# A nanobody against a DUF4440 domain-containing protein

A phenylalanine juts from a β-strand of the target, a DUF4440 domain-containing protein from Actinomycetes, and the starting nanobody gathers around its ring. All structures here are computed rather than measured, and each outcome reflects how a structure prediction model scores that variant's interface.

Target sequence: MKDAWDRGDATAYAECFSPDAVYVIFVGTTYIGRRDITECHEALFAKFAKGTTMFLTVLDMRFHGPDTATVLTSGDAAKRAPRPGRGKVQTYTFHRGTDGWTCVSFQNTKRNVLMERTSFLFDRRFRPILQRAI

Starting nanobody: DVQLVESGGGLVQAGGSLRLSCAASGFTFSVILMYWGRQAPGKGREWVSGISPSGSNPAYASSVKGRFTISRDNAKNTLYLQMNNLKPEDTALYYCARLVFDGSAGHDYWGQGTQVTVSS

Folding the sequences together gives this model.
């Protein structure tokens, strides 16, 4: 996945996803299936993501039975490593089929730190439990 | 030089217990998704139990739920499987594995395994 991104290889990138995978980018556009994922990344690599490297940190991984796992990451595609805790957050759902593990669902979300801080001031219950003062 | 070394297998009577261990080296154990699998003679690999990096999210195959307990000790780089109320159908080669998510979607990396034989 990272190696294919760093080379700008849209076909190899899309092969990490299942044939009917759901792929949601940070602006909300939804792509379904390898053809959609391939074509949008061909366009992206040609113009907007040229020379970028994928910088991701795994925050959580867990099994949901024998053939399903979820992964939470933070990071971004950029020319330089982003600051920790900034940028985007990703969720992946992986499924194991006969040919191994592929991503069946991906969602990328861009952090809005101002809106987040504002919501925490409005009601402390908007603060995630792991971020609350004891 | 990733290594996964299983131990603790053996011969046990039905209804008995065993505790398997898997010593890990050559990677950062504490941040990796780990699981146990097994393979009975003439059968394919079967996923038995998996656990998140923190140890807080164990998962089990329906055939072993309630009888087996997975755990990990990240300070010792060791994965465990406590097997209680063993049955003859639990007879298999048991191996630990890590799940790798880089490059392409997930590849399992397997140890050599430890034999468990349950007699009636």
């Amino acid at each position: 996945m990272k190696d294919a991104w760093d080379r700008g290889d849209a076909t190899a990138y899309a092969e990490c996803f299942s044939p009917d995978a759901v792929y949601v980018i940070f602006v909300g556009t939804t792509y379904i299936g390898r053809r959609d994922i391939t074509e949008c990344h061909e366009a992206l690599f040609a113009k907007f993501a040229k020379g970028t490297t994928m910088f991701l940190t795994v925050l959580d991984m867990r099994f949901h039975g024998p053939d399903t796992a979820t992964v939470l990451t933070s990071g971004d595609a950029a020319k330089r490593a982003p600051r920790p805790g900034r940028g985007k957050v990703q969720t992946y759902t992986f499924h194991r089929g006969t040919d191994g593990w592929t991503c069946v669902s991906f969602q990328n979300t861009k952090r809005n730190v101002l809106m987040e801080r504002t919501s925490f001031l409005f009601d402390r219950r908007f603060r995630p439990i792991l971020q609350r003062a004891i | 030089d990733v290594q996964l070394v299983e131990s603790g297998g053996g011969l046990v009577q039905a209804g008995g217990s065993l505790r398997l261990s898997c010593a890990a080296s050559g990677f950062t154990f504490s941040v990796i998704l780990m699981y146990w699998g097994r393979q009975a003679p003439g059968k394919g690999r079967e996923w038995v139990s998996g656990i998140s990096p923190s140890g807080s999210n164990p998962a089990y195959a329906s055939s072993v739920k309630g009888r087996f307990t997975i755990s990990r000790d990240n300070a010792k780089n060791t994965l465990y499987l406590q097997m209680n109320n063993l049955k003859p159908e639990d007879t298999a080669l048991y191996y630990c594995a890590r799940l790798v998510f880089d490059g392409s979607a997930g590849h399992d990396y397997w140890g050599q395994g430890t034999q468990v034989t349950v007699s009636s």

Numbering runs sequentially along each chain, without an antibody scheme. The ring is target Phe63, surrounded by binder Leu33, Tyr35, Trp47, Ala59 and Leu99. In CDR3, the nanobody's third binding loop, Phe101 lies against target Ala69, Val71 and Phe94, while Asp108 forms a salt bridge with target Arg96. Every mutation is made in the binder, on the best version so far, called the working design.

## The sheet face around target Phe63 and Trp101

Design 1. Binder Leu99 rests on target Phe63 and Trp101, and binder Gly106 only grazes that tryptophan. What does L99F/G106A do in CDR3?

Result: Predicted affinity is much higher, and this becomes the working design. Phe99 reaches target Met61, Ala69, Val71, Phe94 and Trp101, while Ala106 meets the last two. The added ring and methyl group probably fill out a hydrophobic surface, though their shares cannot be separated here.

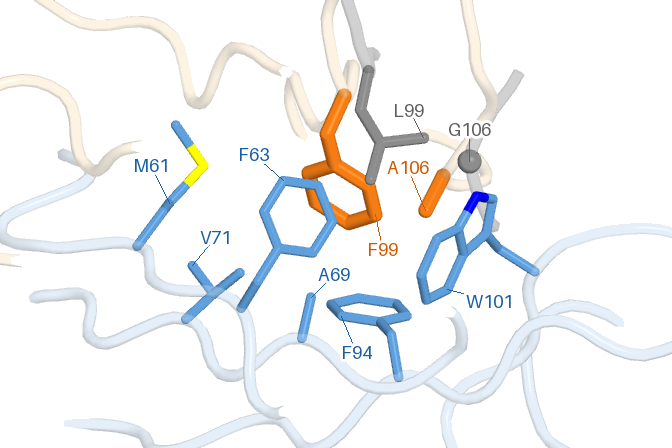
L99F/G106A is shown with old side chains in gray, new ones in orange and target residues, including Met61, Phe94 and Trp101, in blue. Here and below, any dashes link polar atoms that lie close in one sampled model; the text follows the consensus of the predictions, so the two can differ.

Design 2. Binder Met34, in CDR1, hardly reaches target Phe63, whereas Phe99 spans the patch from target Met61 to Trp101. How does M34Q/F99L compare?

Result: It scores far below the working design. Gln34 stays marginal, and Leu99 touches only target Trp101. Together with Design 1, this suggests that the broad ring at 99 matters, although Gln34 may carry its own cost.

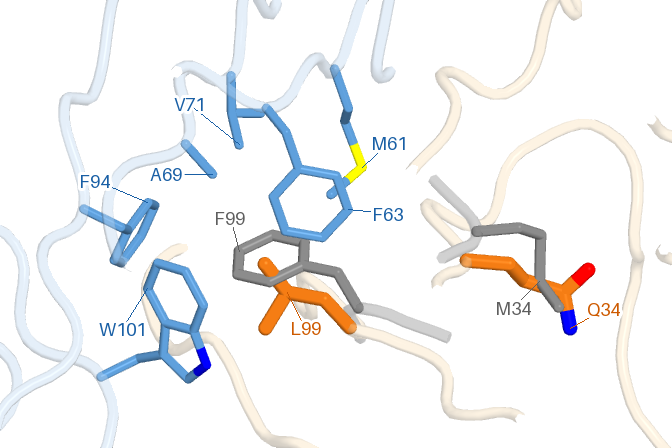
M34Q/F99L appears beside target Met61, Phe63, Phe94 and Trp101.

Design 3. Binder Gly50 in CDR2 brushes target Phe63, and His107 in CDR3 brushes target Trp101. What follows from G50F/H107V?

Result: The pair is expected to hurt badly. The model cannot place the nanobody reliably, so there are no contacts to read. One possibility is that a ring at 50 crowds the packing around target Phe63.

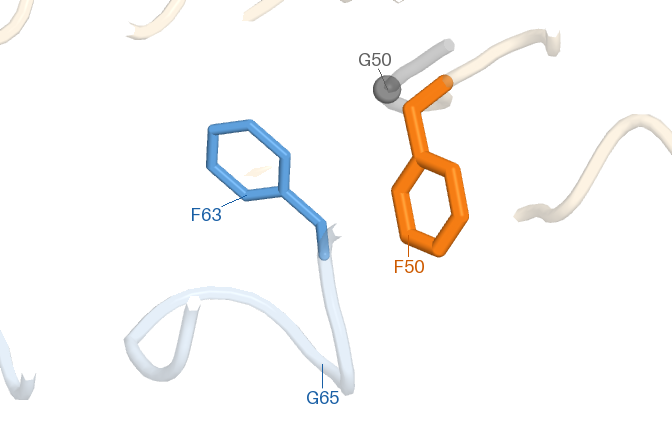
G50F is drawn with target Phe63 and Gly65.

Design 4. Binder Tyr35 in CDR1 lies against target Phe63 and hydrogen-bonds to Arg96, while Ala105 in CDR3 skims target Met1. How does Y35F/A105P fare?

Result: It scores above the working design and replaces it. Phe35 keeps the contact with target Phe63 without the hydrogen bond, Pro105 meets target Cys16, and binder Gly103 gains a backbone hydrogen bond to target Asp3. The hydroxyl seems dispensable, and proline may steady the loop, but neither mutation is tested alone.

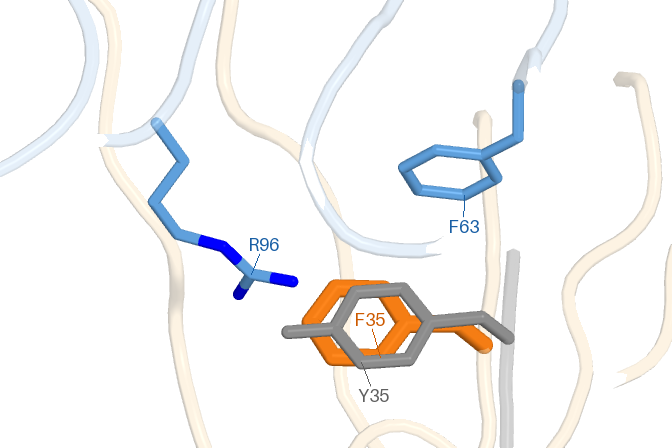
Y35F sits near target Phe63 and Arg96.

## The rim and the hydrophobic patch at target Phe94

Design 5. Binder Asn57 in CDR2 leans on target Arg62 and hydrogen-bonds to it, and Ser104 in CDR3 lightly touches target Met1 and Asp3. What is the effect of N57F/S104Y?

Result: Predicted affinity is about the same, so the working design stays. Phe57 still lies along target Arg62. Tyr104 contacts target Ala12 and Cys16 and hydrogen-bonds to Glu15, but binder Gly103 loses backbone bonds and Pro105 leaves target Cys16. The gains and losses may cancel.

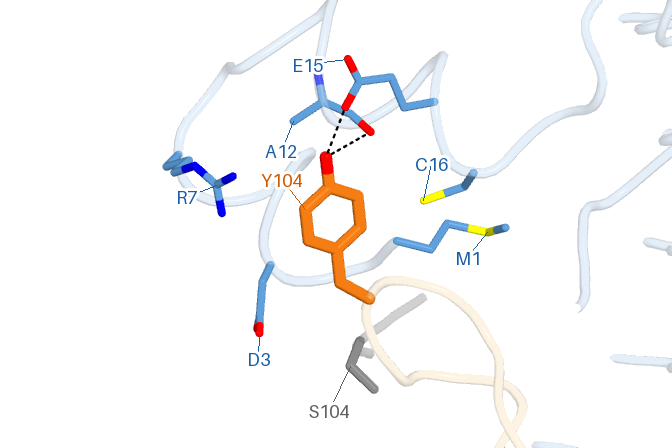
S104Y is shown among target Met1, Asp3, Ala12, Glu15 and Cys16.

Design 6. Binder Phe101 now nestles against target Val58, Val71, Tyr92 and Phe94. What happens with F101L?

Result: Predicted affinity is much lower. Leu101 retains target Val71 and Phe94 but loses Val58 and Tyr92, and binder Gly103 gives up its bonds to target Lys2 and Asp3. Leucine is hydrophobic too, but apparently too small to cover this patch and hold the loop in position.

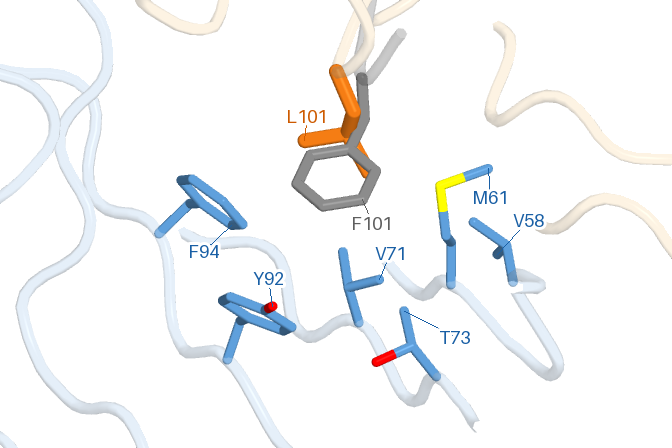
F101L faces target Val58, Val71, Tyr92 and Phe94.

## The strand at target Met61 and Arg62, and the CDR3 tip

Design 7. Binder Leu33 in CDR1 lies across target Met61, Arg62 and Phe63, while Asp102 in CDR3 has no steady partner. How does L33F/D102R score?

Result: It is far inferior by the score, and no dependable binding arrangement emerges. A ring might be too bulky against the strand, or the charge reversal might disturb CDR3; this pair cannot distinguish the two.

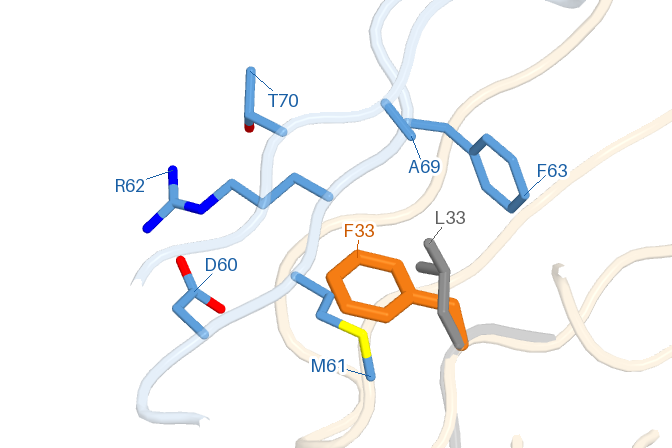
L33F is laid onto the earlier design's pose beside target Met61, Arg62 and Phe63.

Design 8. The neutral amide of binder Asn57 hydrogen-bonds to target Arg62. What does N57D do?

Result: This mutation is expected to hurt greatly, and the nanobody's placement becomes uncertain. A salt bridge to arginine looks plausible on paper, and no contacts are available to explain the loss. Since phenylalanine is tolerated here in Design 5, the cost may come from partly burying a charge.

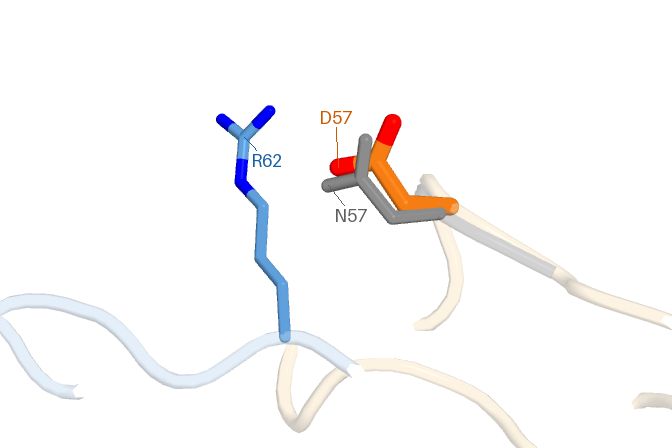
N57D is overlaid on the earlier design's pose next to target Arg62.

Design 9. Binder Pro53 in CDR2 rests on target Met61, and the backbone of binder Gly103 pairs with that of target Met1, Lys2 and Asp3. Where does P53F/G103W rank?

Result: It falls far below the working design, with no trustworthy model of the complex. Tryptophan may disrupt the backbone pairing that glycine allows, though the ring at 53 could also interfere.

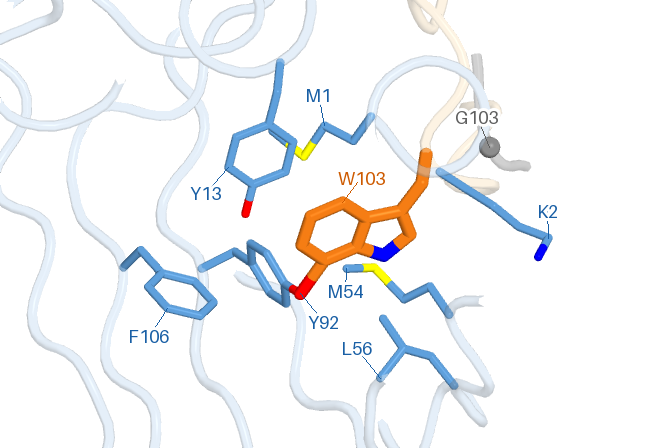
G103W is drawn with target residues including Met1, Lys2, Tyr13 and Tyr92.

Design 10. Binder Pro53 touches target Met61, and binder Pro105 touches target Cys16. What comes of replacing both in P53G/P105R?

Result: The score is essentially level, and neither mutation is kept. Gly53 scarcely reaches target Met61. Arg105 hydrogen-bonds to the backbone of target Trp101 but sits near target Arg34, whose like charge may offset the gain. Neither proline appears essential.

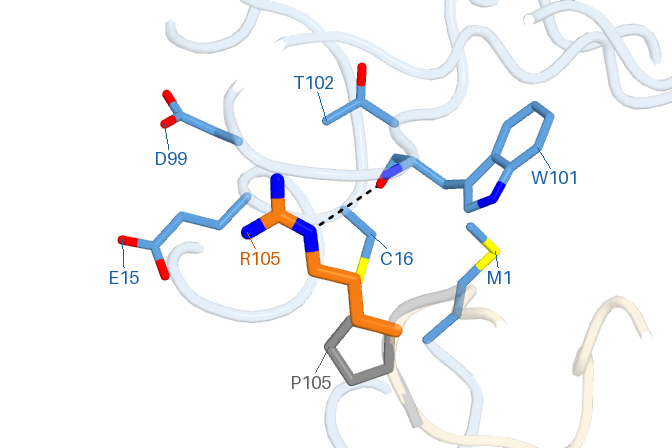
P105R appears with target Glu15, Cys16 and Trp101.

Design 11. Binder Leu33 covers target Met61, Arg62 and Phe63. What does L33F do alone, with binder Asp102 left in place?

Result: Predicted affinity is far lower, and the model again finds no reliable fit. L33F is therefore enough to produce a loss like that of Design 7. The likely reason is that a rigid ring does not fit the space leucine occupies.

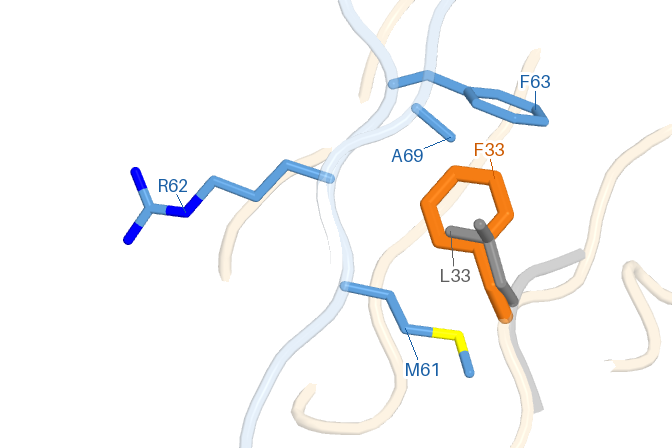
L33F is shown by target Met61, Arg62, Phe63 and Ala69.

## The central sheet beneath CDR1 and CDR3

Design 12. Binder Phe101 contacts target Val58, Val71, Tyr92 and Phe94, and binder Ser104 grazes target Met1 and Asp3. How does F101Y/S104Y compare?

Result: By the score it is much inferior. Tyr101 hydrogen-bonds to target Tyr92 and reaches Met1 but leaves Val58. Tyr104 lies on target Asp3, which loses its backbone bond to binder Gly103. Because S104Y is tolerated in Design 5, suspicion falls on the hydroxyl at 101 entering a largely nonpolar patch, though it is not isolated.

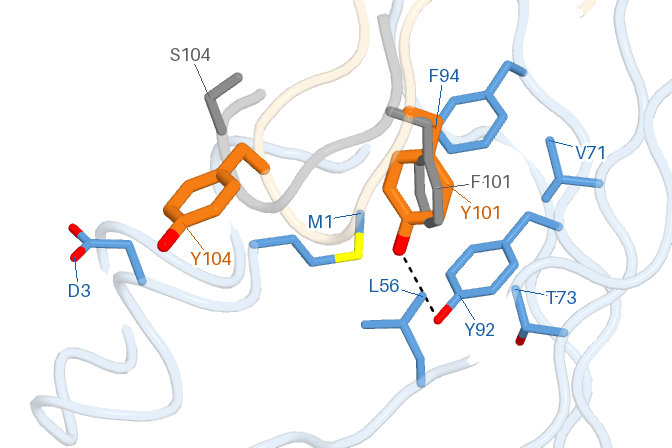
F101Y/S104Y is set against target Met1, Asp3, Val71, Tyr92 and Phe94.

Design 13. Binder Phe99 sits on target Met61, Phe94 and Trp101, while Gly103 pairs with the target's N-terminal backbone. What is expected of F99Y/G103L?

Result: The pair is expected to hurt severely, and the complex cannot be modelled with confidence. A buried hydroxyl at 99, a side chain at 103, or both could be responsible.

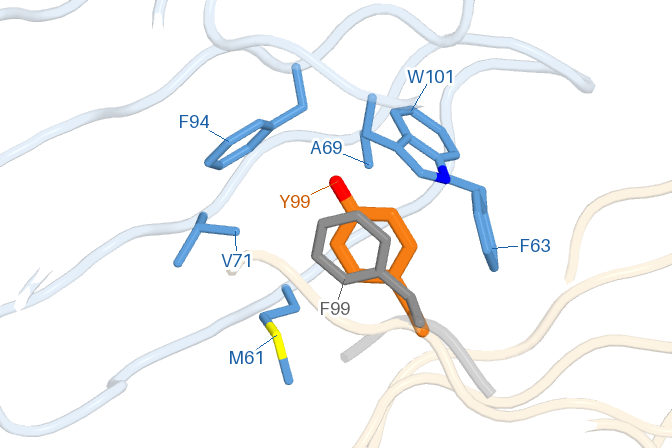
F99Y is placed on the earlier design's pose among target Met61, Phe63, Phe94 and Trp101.

Design 14. Binder Leu33 spans target Met61 to Phe63, and binder Ala106 touches target Phe94. How does L33M/A106V fare?

Result: It scores about even, leaving the working design unchanged. Met33 keeps leucine's partners and Val106 adds target Trp101, while binder Gly103 loses its bonds to target Lys2 and Asp3. Flexible methionine probably adapts to a space that phenylalanine cannot.

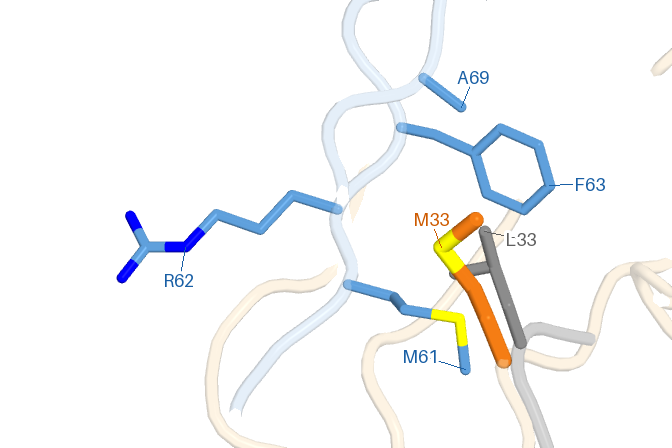
L33M lies alongside target Met61, Arg62 and Phe63.

Design 15. Binder His107 makes only glancing contact with target Trp101. What does H107Y do?

Result: Predicted affinity hardly moves, and histidine stays. Tyr107 is just as peripheral, although binder Phe101 picks up target Met1. This side chain probably contributes little to the interface directly.

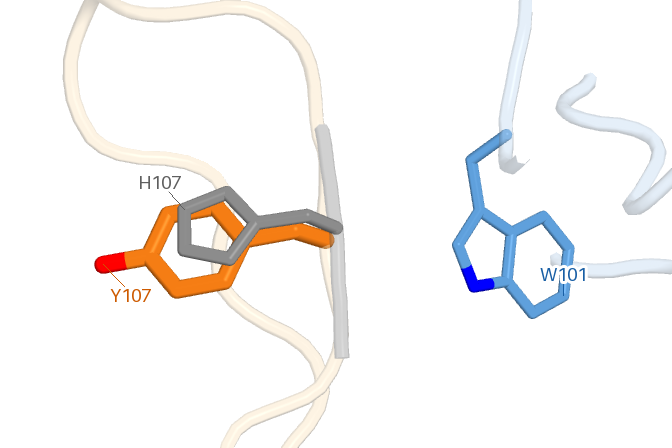
H107Y is drawn next to target Trp101.

## The target's N-terminus and the edge of CDR1

Design 16. Binder Gly103 hydrogen-bonds along target Met1, Lys2 and Asp3, and binder Ala106 tucks against target Phe94. What follows from G103N/A106W?

Result: The design scores far below the working design and has no convincing placement. Tryptophan may overfill a spot that accepts alanine or valine, but the loss of glycine could also account for the drop.

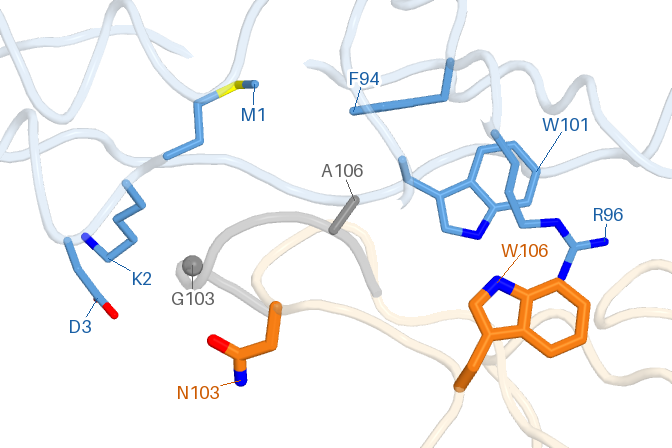
G103N/A106W is superimposed on the earlier design's pose with target Met1, Lys2, Asp3, Phe94 and Trp101.

Design 17. Binder Gly103 holds target Met1, Lys2 and Asp3 through its backbone. How does G103N score by itself?

Result: Predicted affinity is sharply lower. Asn103 rests against target Asp3, but the backbone hydrogen bonds are gone. Glycine's small size and conformational freedom probably permit the pairing, which fits the poor scores of the designs carrying tryptophan or leucine here.

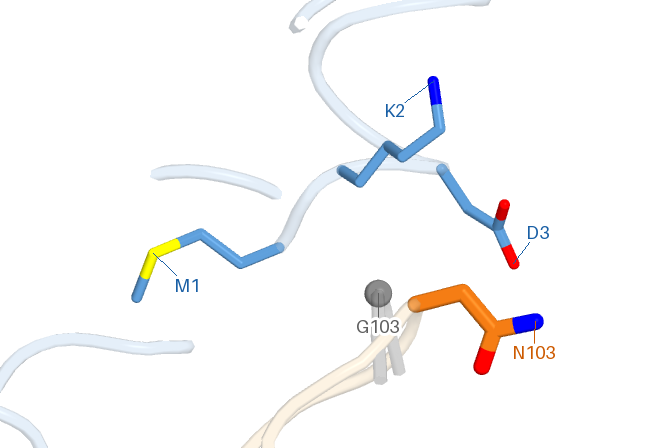
G103N is shown with target Met1, Lys2 and Asp3.

Design 18. Binder Ile32 in CDR1 just brushes target Met61. What is the effect of I32S?

Result: It is superior by the score and becomes the working design. Ser32 remains at the margin of target Met61, and binder Phe99 regains target Ala69. The contacts do little to explain the gain; a small polar residue may simply suit this edge of the loop.

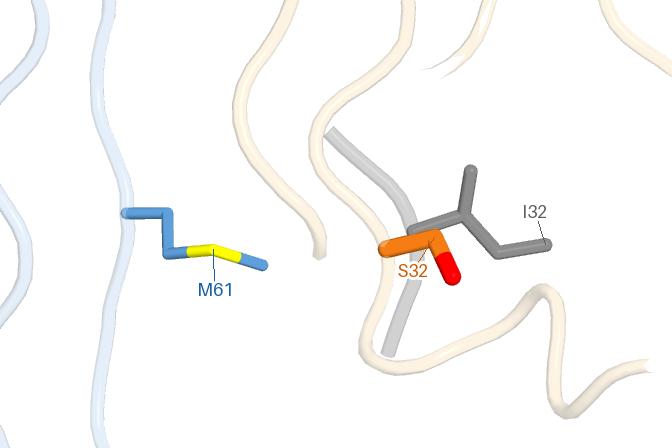
I32S appears beside target Met61.

## The whole interface

Design 18 is the best overall. It carries I32S/Y35F/L99F/A105P/G106A, scores far above the starting nanobody and has a confidently predicted interface.

Final nanobody: DVQLVESGGGLVQAGGSLRLSCAASGFTFSVSLMFWGRQAPGKGREWVSGISPSGSNPAYASSVKGRFTISRDNAKNTLYLQMNNLKPEDTALYYCARFVFDGSPAHDYWGQGTQVTVSS

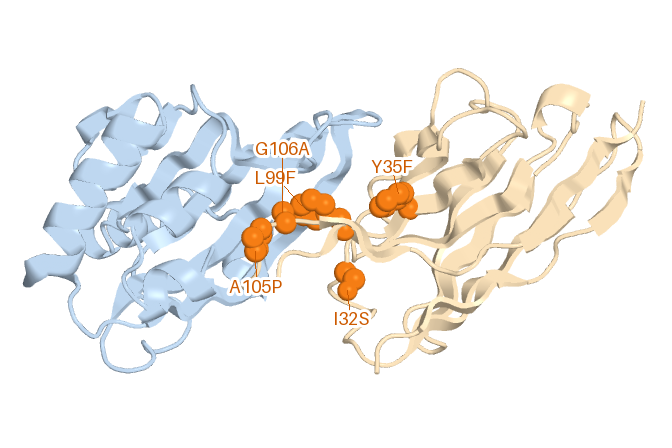
The final complex has the target in pale blue and the binder in pale orange, with side chains that differ from the start as orange spheres.

The predictions favor a binder that covers the target's hydrophobic sheet with closely fitted side chains. In CDR3, that means phenylalanine at 99 against target Met61, Ala69, Phe94 and Trp101, phenylalanine at 101 against target Val58, Val71, Tyr92 and Phe94, and a small nonpolar residue at 106. Glycine at 103 pairs with the target's N-terminal backbone. Around target Phe63, the favored binder residues are leucine or methionine at 33 and an aromatic ring at 35, with serine nearby at 32. Binder Trp47 and the salt bridge from binder Asp108 to target Arg96 are also part of the interface, though neither is varied.

Binder positions 53, 57, 104, 105 and 107 accept some substitutions with little predicted change. The clearest things to avoid are phenylalanine at 33, aspartate at 57, leucine at 101 and replacing Gly103. Paired mutations also cast doubt on leucine at 99, tyrosine at 99 or 101, and large rings at 50 or 106.